# Supplementary Note: Mutational Analysis of a Two-Helix Minibinder Against a Fungal F-box Domain Protein

## The target and its site

The target was an F-box domain-containing protein from Mortierellaceae, a family of fungi; the sequence used may represent one domain of it. F-box proteins typically recruit substrates to ubiquitin ligase complexes.

Target sequence: MDYFTNFPGFSLRKGEHMRNAFKRLAKSKGWSEKKRATEREIFHRSVVQDLNTRFIKLEHYQNLCKELFDDVPSTITQCKKLLTSKYVNIWDIVEGRYRYFEEYKEFRSYTHHDPVHKRIPVEVWVQILSYPYPSQLSRVQMVNKNFSSIVSLMEV

The site combined a nonpolar surface (Trp125, Leu129, Ile150, Leu153, Met154) with a polar, largely basic rim (Lys80, Lys81, Arg108, Arg119, Arg139). Thr84 and Tyr87 offered hydrogen-bonding partners.

The binder was an 81-residue minibinder. Its helix 1 supplied most of the contacts, and helix 2 added a nonpolar strip around Ile69 and Leu72.

Starting binder sequence: PSREEIRRLEEKIDEVLFEYLRTVDQQIVAMDELAEAKARGESRERVEELQREVDRLNAKANRLGQELIRLLERLKEMKAQ

Predicted complex (target, then binder):
Amino acid sequence: MDYFTNFPGFSLRKGEHMRNAFKRLAKSKGWSEKKRATEREIFHRSVVQDLNTRFIKLEHYQNLCKELFDDVPSTITQCKKLLTSKYVNIWDIVEGRYRYFEEYKEFRSYTHHDPVHKRIPVEVWVQILSYPYPSQLSRVQMVNKNFSSIVSLMEV
Amino acid sequence: PSREEIRRLEEKIDEVLFEYLRTVDQQIVAMDELAEAKARGESRERVEELQREVDRLNAKANRLGQELIRLLERLKEMKAQ
């Protein structure tokens, strides 16, 4: 996670959730609301970049499947199929917490029980789908015509 | 509208948003599987099976997308009061 390396003398505590570390950093720097909002955007971009490094090539997909499921499919498509067949909290993946759920009901209970640390913010979803890979955004838009309307409604 | 009503709507939106994005991802994967099967010259039966799965996921993604739009519009309207 590259964001926090930009602040000499600051480090994550063991087991500390990244959003709690961000709040702690912002408080220690005495940032204004405007500065905190700007830095939060930069922090979220860094989270998206880290997440994207896990989906570049076969080795990355295989490592993720091994950590989550102890299963190593031989192709990217097979890895993607396995990943999308389960319920996984992406925030957990970014923080190195590898767990999955077989059923939505269990996943929802897990996610809603601790929404501050487990729910993916809308602005992170928008960045995953629109930046840094415009071709991914174009592909989602080509596949589902509702997508642009949904993104527009969420940005207001 | 009460704070509880808004909270329940926001929770429903989160649920539908997650299922929408997951379904679109599954659709893209199924489309890739179909394309690969065609390129390898796999059996007609297998190709038709994959096409049916793509069609199923497309229909599901469309339903979820429309539901999500409706919920988001309702939330915007409720917060404007």
């Amino acid at each position: 996670m590259d964001y926090f390396t930009n602040f000499p003398g600051f480090s994550l505590r063991k087991g500390e959730h990244m959003r709690n570390a961000f709040k702690r950093l912002a408080k220690s720097k005495g940032w204004s609301e405007k500065k905190r909002a700007t830095e939060r955007e930069i922090f979220h971009r860094s989270v998206v970049q880290d997440l994207n490094t896990r989906f570049i090539k076969l080795e990355h997909y295989q490592n993720l499947c091994k950590e989550l499921f102890d299963d190593v499919p031989s192709t990217i498509t097979q890895c993607k199929k396995l990943l999308t067949s389960k319920y996984v909290n992406i925030w957990d993946i970014v923080e190195g917490r590898y767990r999955y759920f077989e059923e939505y009901k269990e996943f929802r209970s897990y996610t809603h029980h601790d929404p501050v640390h487990k729910r993916i913010p809308v602005e992170v979803w928008v960045q995953i789908l629109s930046y840094p890979y415009p071709s991914q955004l174009s592909r989602v838009q080509m596949v589902n015509k509702n997508f642009s309307s949904i993104v527009s409604l969420m940005e207001v | 509208p009460s704070r509880e009503e808004i909270r329940r709507l926001e929770e429903k939106i989160d649920e539908v948003l997650f299922e929408y994005l997951r379904t679109v991802d599954q659709q893209i994967v199924a489309m890739d599987e179909l394309a690969e099967a065609k390129a390898r010259g796999e059996s007609r039966e297998r190709v038709e099976e994959l096409q049916r799965e793509v069609d199923r996921l497309n229909a599901k993604a469309n339903r979820l997308g429309q539901e999500l739009i409706r919920l988001l519009e309702r939330l915007k309207e409720m917060k404007a009061q």

Every structure and every binding outcome described here was computed, and none was measured. The starting design served as the first incumbent, and each mutant was compared with the incumbent of its time.

## Ile28, Val29 and helix 2

As we see it, Ile28 to Tyr with Gly65 to Phe was a large predicted loss for binding, and the incumbent stayed. Ile28, on helix 1, had lain against target Arg139, while Gly65, on helix 2, had only grazed Asn146 and Ile150. The mutant gave no reliable pose, so its new contacts could not be read. The added bulk of two aromatic rings may have been hard to accommodate.

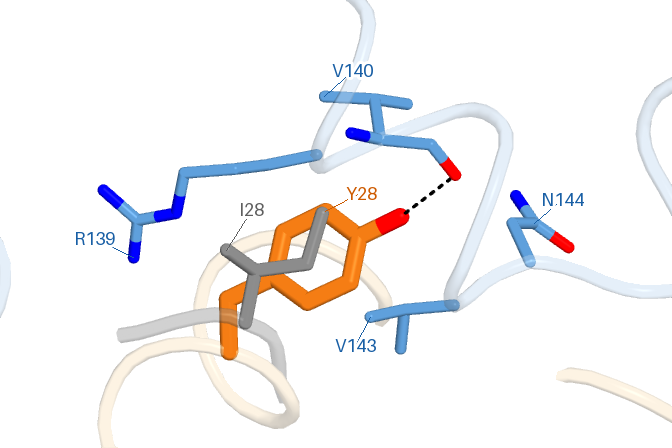
Ile28 to Tyr near target Arg139, Val140, Val143 and Asn144, with the old side chain in gray, the new one in orange and the target's residues in blue. Only one of the repeated predictions is pictured each time, with dashes for its possible hydrogen bonds; the text counts only contacts that most of the models share.

Within the binder, the Val29 to Ala and Ile69 to Gly changes were predicted to decrease its affinity for the target sharply. The incumbent was kept. Val29 had covered the target's Lys80 and Lys81 from helix 1; Ile69 had filled a helix 2 position against Asn146, Ser149, Ile150 and Leu153. The likely cost was lost nonpolar surface, since glycine has no side chain to replace isoleucine's.

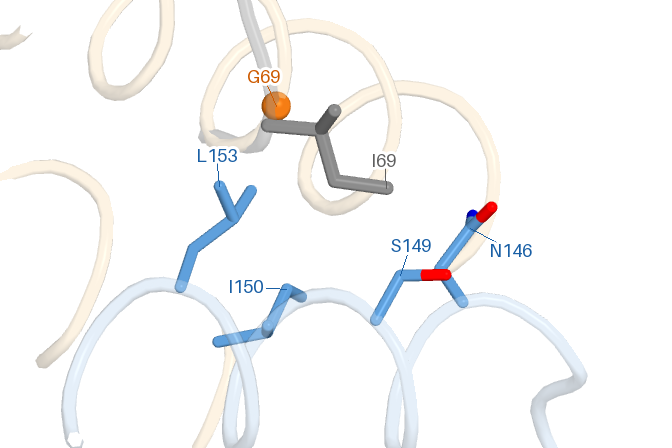
Ile69 to Gly, laid onto the incumbent's pose, beside target Asn146, Ser149, Ile150 and Leu153.

## The Arg108 and Arg119 side

What Asp14 to Asn, Glu15 to Gln, Phe18 to Gly and Glu36 to Arg did together, basically, was reduce predicted binding by a wide margin, and the incumbent stood. All four lay on helix 1. Asp14 and Glu15 had formed salt bridges with target Arg119 and Arg108, Phe18 had contacted Tyr87 and Phe107, and Glu36 had hydrogen-bonded to Thr77. Neutralizing two acids that faced arginines probably contributed, although the four effects could not be separated.

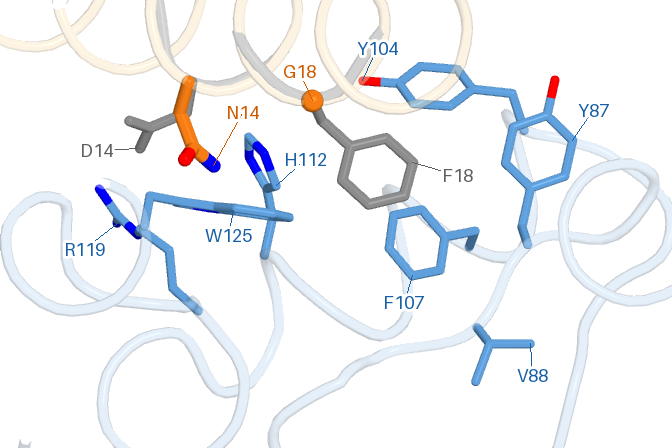
Asp14 to Asn and Phe18 to Gly, laid onto the incumbent's pose, with target Tyr87, Val88, Tyr104, Phe107, His112, Arg119 and Trp125.

Glu15 to Ser and Tyr20 to Arg, within the binding region of the binder, were predicted to disfavor binding to the target strongly. Neither was carried forward. Glu15 had paired with Arg108 and touched Tyr104. Tyr20, one helical turn or so further on, had hydrogen-bonded to Asn144 and rested on Ile150. Serine carries no charge, so the pairing with Arg108 could not have survived; how much Arg20 added to the loss was unclear.

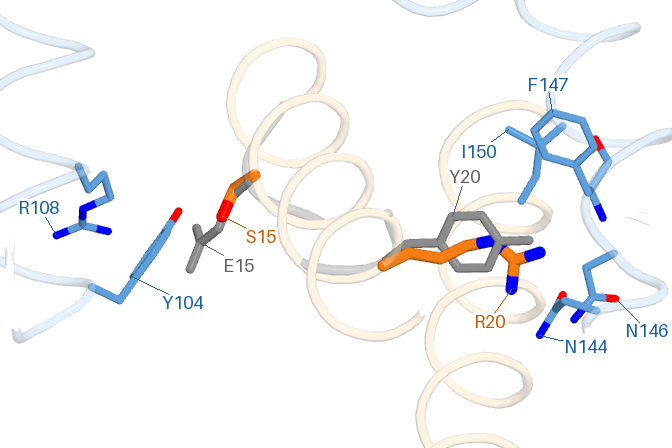
Tyr20 to Arg and Glu15 to Ser, laid onto the incumbent's pose, near target Tyr104, Arg108, Asn144, Asn146, Phe147 and Ile150.

## The middle of helix 1 and its partners

Annotation // Leu21 to Ile, Arg22 to Ile, Glu33 to Ser and Ile69 to Leu // probably a much worse binder, by prediction. The incumbent remained. Leu21 had met target Trp125 and Leu129. The Arg22 side chain had hydrogen-bonded to Tyr87 and to the backbone of Thr84, and Glu33 had formed a salt bridge with Lys81. Ile69 had sat in the helix 2 strip. One plausible factor was that isoleucine at position 22 cannot make side-chain hydrogen bonds.

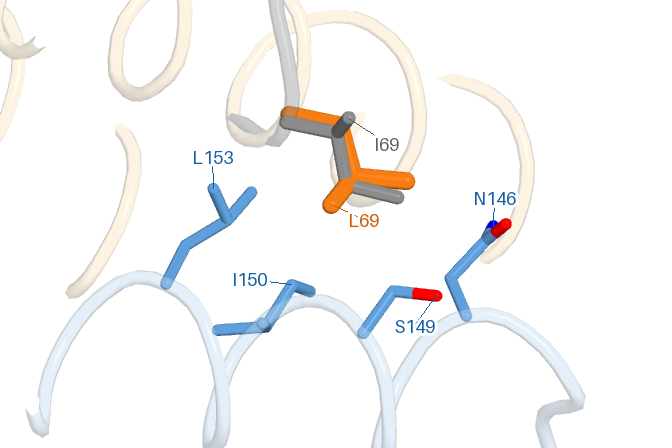
Ile69 to Leu, laid onto the incumbent's pose, against target Asn146, Ser149, Ile150 and Leu153.

Record for Gln26 to Pro with Met31 to Tyr. Predicted outcome: large loss of affinity, with the incumbent unchanged. On helix 1, the Gln26 side chain had hydrogen-bonded to the backbone of target Thr84, and Met31 had contacted Val143. Proline has no side-chain group for such a hydrogen bond, which may explain part of the result.

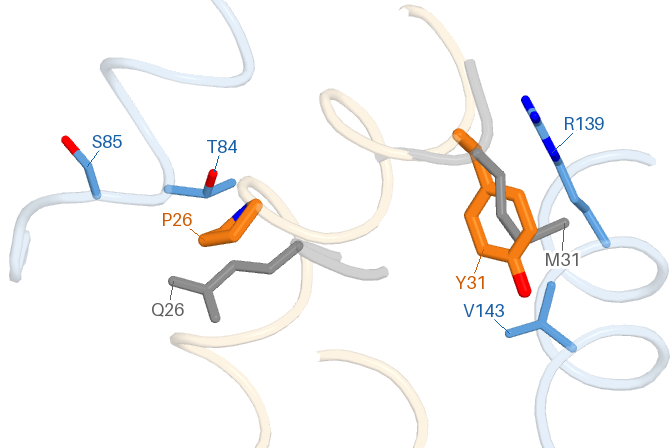
Gln26 to Pro and Met31 to Tyr, laid onto the incumbent's pose, near target Thr84, Ser85, Arg139 and Val143.

As we see it, Leu21 to Glu with Asn62 to Tyr was another large predicted loss for binding, and neither mutation was kept. Leu21 had faced the nonpolar pair Trp125 and Leu129. On helix 2, Asn62 had hydrogen-bonded to target Asn144 and, through its own backbone, to Asn146. A negative charge set against Trp125 and Leu129 was probably unfavorable.

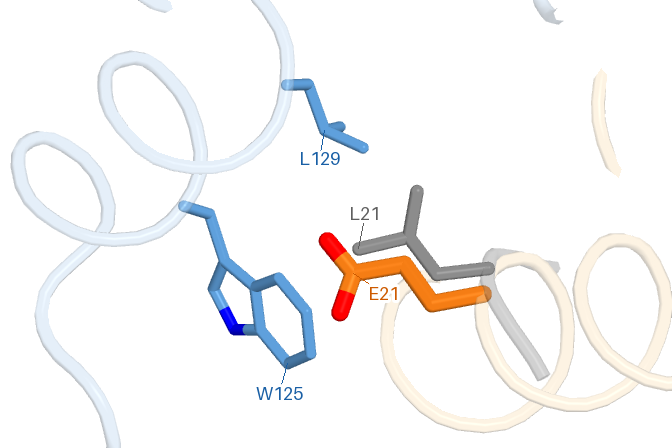
Leu21 to Glu, laid onto the incumbent's pose, facing target Trp125 and Leu129.

## Glu11, Asp25 and the Tyr87 and Lys81 edges

Within the binder, the Glu11 to Pro and Asp25 to Met changes were predicted to increase its affinity for the target. This mutant became the incumbent, carrying Pro11 and Met25 forward. Pro11 gave up the earlier contact with His112 and held no steady one of its own. Asp25 had merely brushed Thr84, whereas Met25 lay against Ser130 and Val140. Phe18 also reached Tyr104 and Leu129, and the Tyr20 side chain hydrogen-bonded to the backbone of Phe147. Methionine's longer nonpolar side chain probably suited Val140 better than aspartate, but the two mutations were never separated.

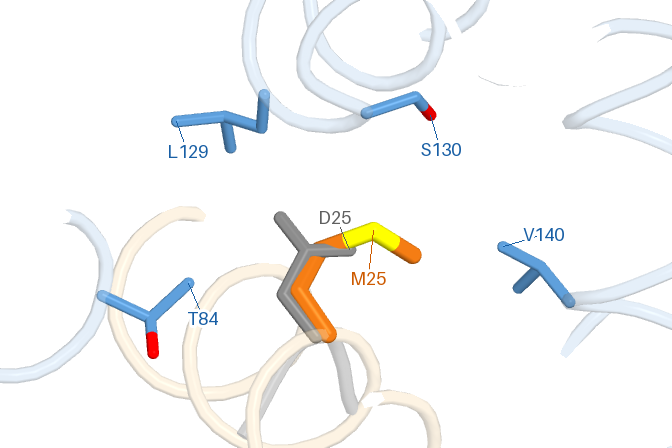
Asp25 to Met near target Thr84, Leu129, Ser130 and Val140.

What Phe18 to Tyr and Arg22 to Asp did, basically, was reduce predicted binding greatly, so the incumbent held. Phe18 had touched Tyr87, Tyr104, Phe107 and Leu129. Arg22 had hydrogen-bonded to Tyr87 and to the backbones of Thr84 and Ser85. Aspartate is shorter and oppositely charged, so it was probably a poor stand-in for arginine; the share due to Tyr18 remained open.

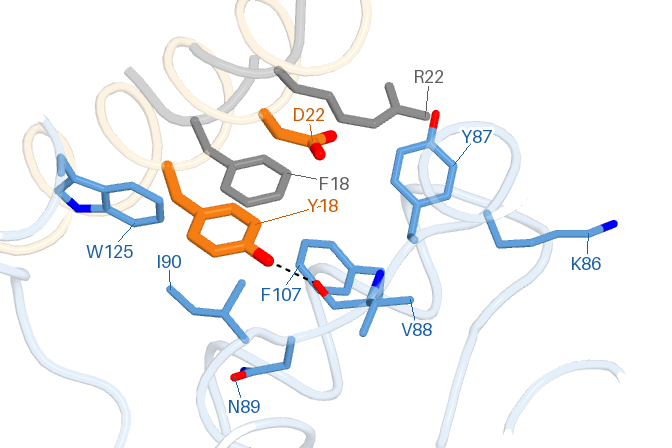
Phe18 to Tyr and Arg22 to Asp near target Lys86, Tyr87, Val88, Asn89, Ile90, Phe107 and Trp125.

Glu33 to Arg, Arg46 to Lys, Gly65 to Ser and Gln66 to Asp, within the binding region of the binder, were predicted to disfavor binding to the target strongly. The incumbent was retained. Glu33 had paired with Lys81 and hydrogen-bonded to Gln78, while Arg46 on helix 2 already placed a like charge near Lys81. Gln66 had hydrogen-bonded to Asn146, and Gly65 had made only marginal contact. Reversing the charge at position 33 probably set arginine against lysine.

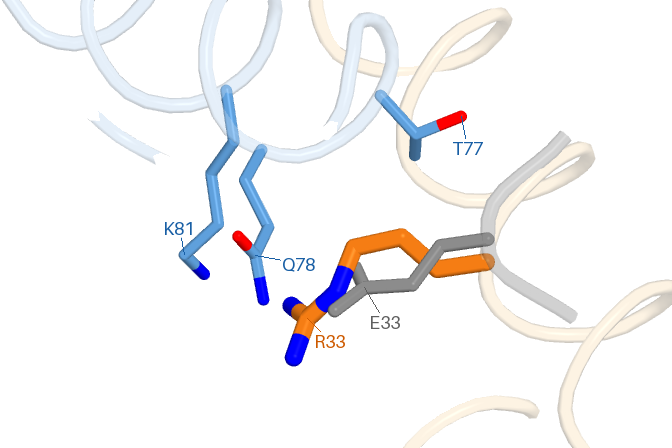
Glu33 to Arg beside target Thr77, Gln78 and Lys81.

## The Val140 and Asn144 region

Annotation // Val24 to Ala and Asn62 to Gly // probably a worse binder, by prediction. The incumbent stayed in place. Ala24, on helix 1, still met Val140 but lost Asn144, and Gly62 lost both hydrogen bonds that Asn62 had made. Phe18 drew away from Tyr104 and Leu129, and Tyr20 lost its bond to the Phe147 backbone. The smaller side chains probably left the target less well covered.

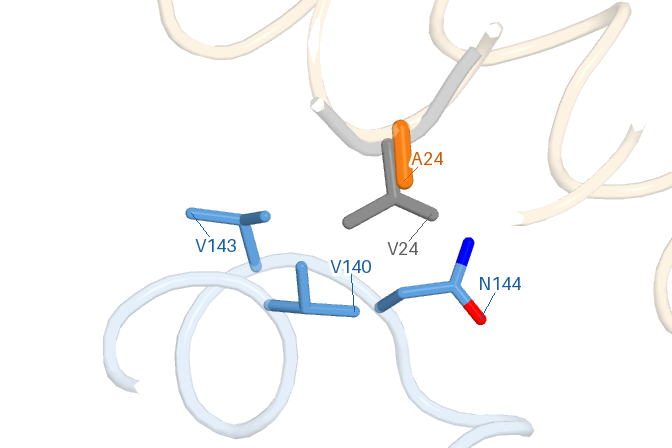
Val24 to Ala near target Val140, Val143 and Asn144.

Record for Glu10 to Gln with Ile28 to Leu. Predicted outcome: no appreciable change in affinity, and the incumbent was not replaced. Glu10 had scarcely met Arg119, and Gln10 had no lasting contact. Leu28 kept Arg139 and Val143 but lost Tyr133. A few neighboring contacts also disappeared, including Met25 with Ser130. Leucine and isoleucine are similar in size and polarity, which fits the small effect.

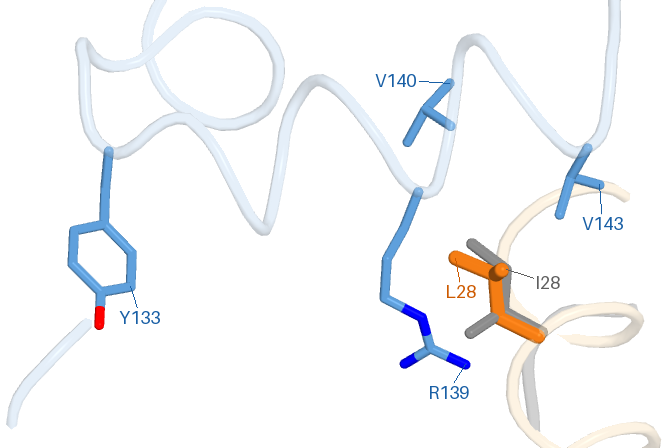
Ile28 to Leu near target Tyr133, Arg139, Val140 and Val143.

## Glu10 and the helix 2 strip

As we see it, Glu10 to Ala, Glu15 to Pro, Met31 to Leu and Leu72 to Ile made up a predicted loss for binding, and the incumbent stood. Ala10 touched nothing steadily, Pro15 kept Tyr104, and Leu31 only skimmed Arg139 and Val143. On helix 2, Ile72 held Leu153 but lost Ile150 and Met154. New hydrogen bonds from Arg22 and Lys76 did not offset the decline. The reduced nonpolar contact at position 72 was a likely contributor, though not an isolated one.

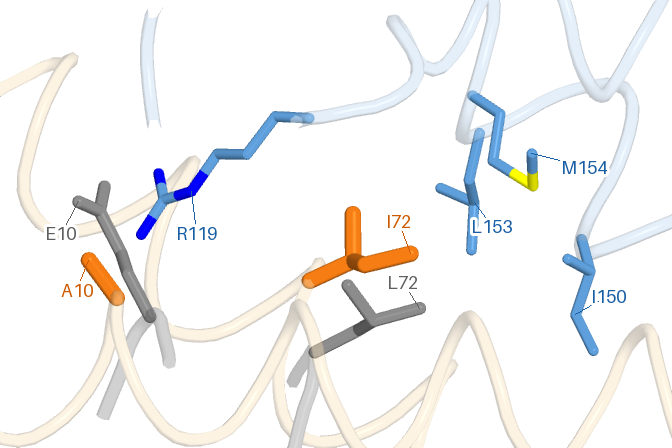
Leu72 to Ile and Glu10 to Ala near target Arg119, Ile150, Leu153 and Met154.

Within the binder, the Glu10 to Leu and Ala61 to Arg changes were predicted to decrease its affinity for the target. Neither was adopted. Leu10 found no steady partner. Arg61, on helix 2, gained a hydrogen bond to the backbone of Val143 and lay against Asn144, where Ala61 had made little contact. Elsewhere, Phe18 lost Leu129 and Tyr20 lost its bond to the Phe147 backbone. The contacts alone did not show why the losses outweighed the gains.

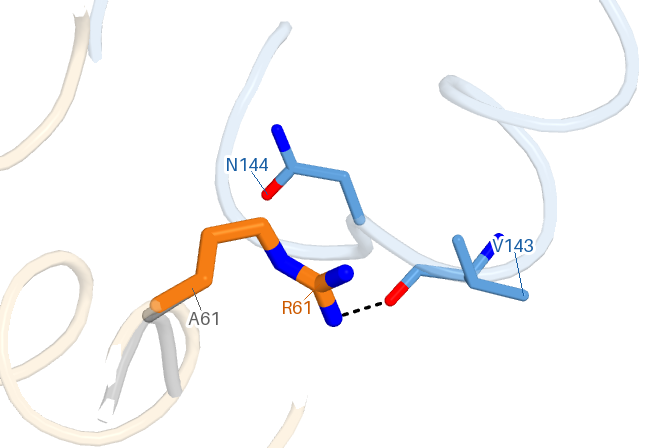
Ala61 to Arg near target Val143 and Asn144.

## The Arg119 and Tyr87 ends of helix 1

What Asp14 to Glu, Phe18 to Tyr, Ala61 to Gly and Glu67 to Tyr did together, basically, was boost predicted binding. The mutant became the incumbent, with all four mutations added to Pro11 and Met25. Asp14 had by then only grazed Lys118; Glu14 formed a salt bridge with Arg119, hydrogen-bonded to the Ile120 backbone and met Trp125. Tyr18 kept Tyr87 and Phe107, lost Tyr104 and Leu129, and hydrogen-bonded to the Val88 backbone. Gly61 made slight contact and Tyr67 none. Glutamate's extra length probably helped it engage Arg119. Tyr18 had earlier accompanied Arg22 to Asp in a failed mutant, but here Arg22 was intact.

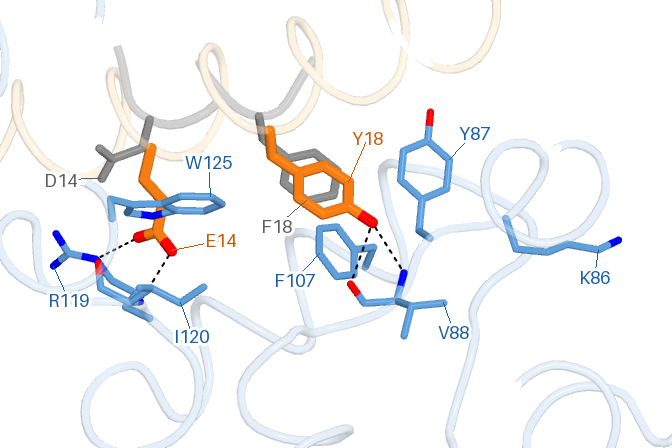
Phe18 to Tyr and Asp14 to Glu near target Lys86, Tyr87, Val88, Phe107, Arg119, Ile120 and Trp125.

## Tyr20 and Leu21

Tyr20 to His and Leu21 to Phe, within the binding region of the binder, were predicted to disfavor binding to the target. The incumbent was unchanged. His20 kept its hydrogen bond to Asn144 and its contact with Ile150, but lost the bond to the Phe147 backbone. Phe21 kept Trp125 and lost Leu129, which Leu17 also lost. Histidine's smaller side chain may have reached less of the target than tyrosine's.

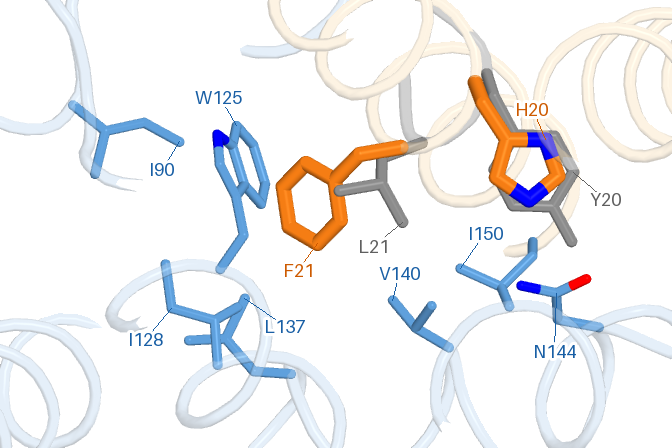
Tyr20 to His and Leu21 to Phe near target Ile90, Trp125, Ile128, Leu137, Val140, Asn144 and Ile150.

## The final design

The best design overall was therefore the last incumbent, with Pro11, Glu14, Tyr18, Met25, Gly61 and Tyr67. It was predicted to bind far better than the starting design, through a confidently modelled interface.

Final binder sequence: PSREEIRRLEPKIEEVLYEYLRTVMQQIVAMDELAEAKARGESRERVEELQREVDRLNAKGNRLGQYLIRLLERLKEMKAQ

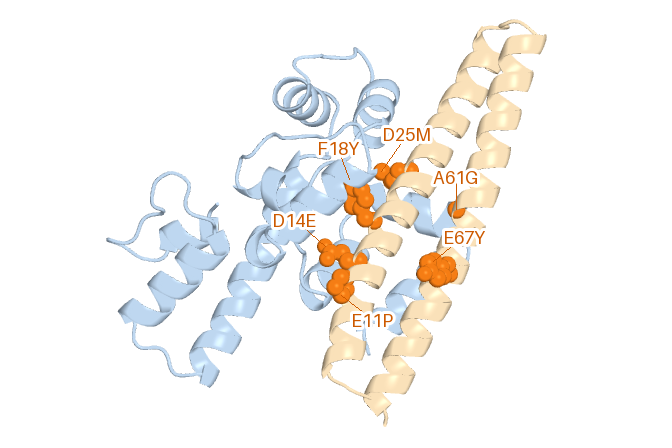
The whole final complex, with the target in pale blue, the binder in pale orange and the side chains that differ from the start as orange spheres.

## What this target asked of a binder

The predictions favored acids opposite the basic rim: glutamate at 14 for Arg119, at 15 for Arg108 and at 33 for Lys81. Every mutant that removed the acid at 15 or 33 was predicted to bind worse, always alongside other mutations. Arginine at 22 appeared valuable for its hydrogen bonds around Thr84 and Tyr87, as both mutants replacing it fell far behind.

The nonpolar surface favored leucine at 21 and 72 and isoleucine at 69. Position 28 accepted leucine or isoleucine, whereas tyrosine there accompanied a large loss. Tyrosine at 20 and asparagine at 62 were favored for their bonds to Asn144. Tyrosine at 18 and methionine at 25 arrived in improved mutants, so their individual worth remained unproven.

The predictions advised against charge on the Trp125 and Leu129 surface, positive charge beside Lys81, and trimming of side chains that covered the target. Position 10 never made firm contact and offered little guidance.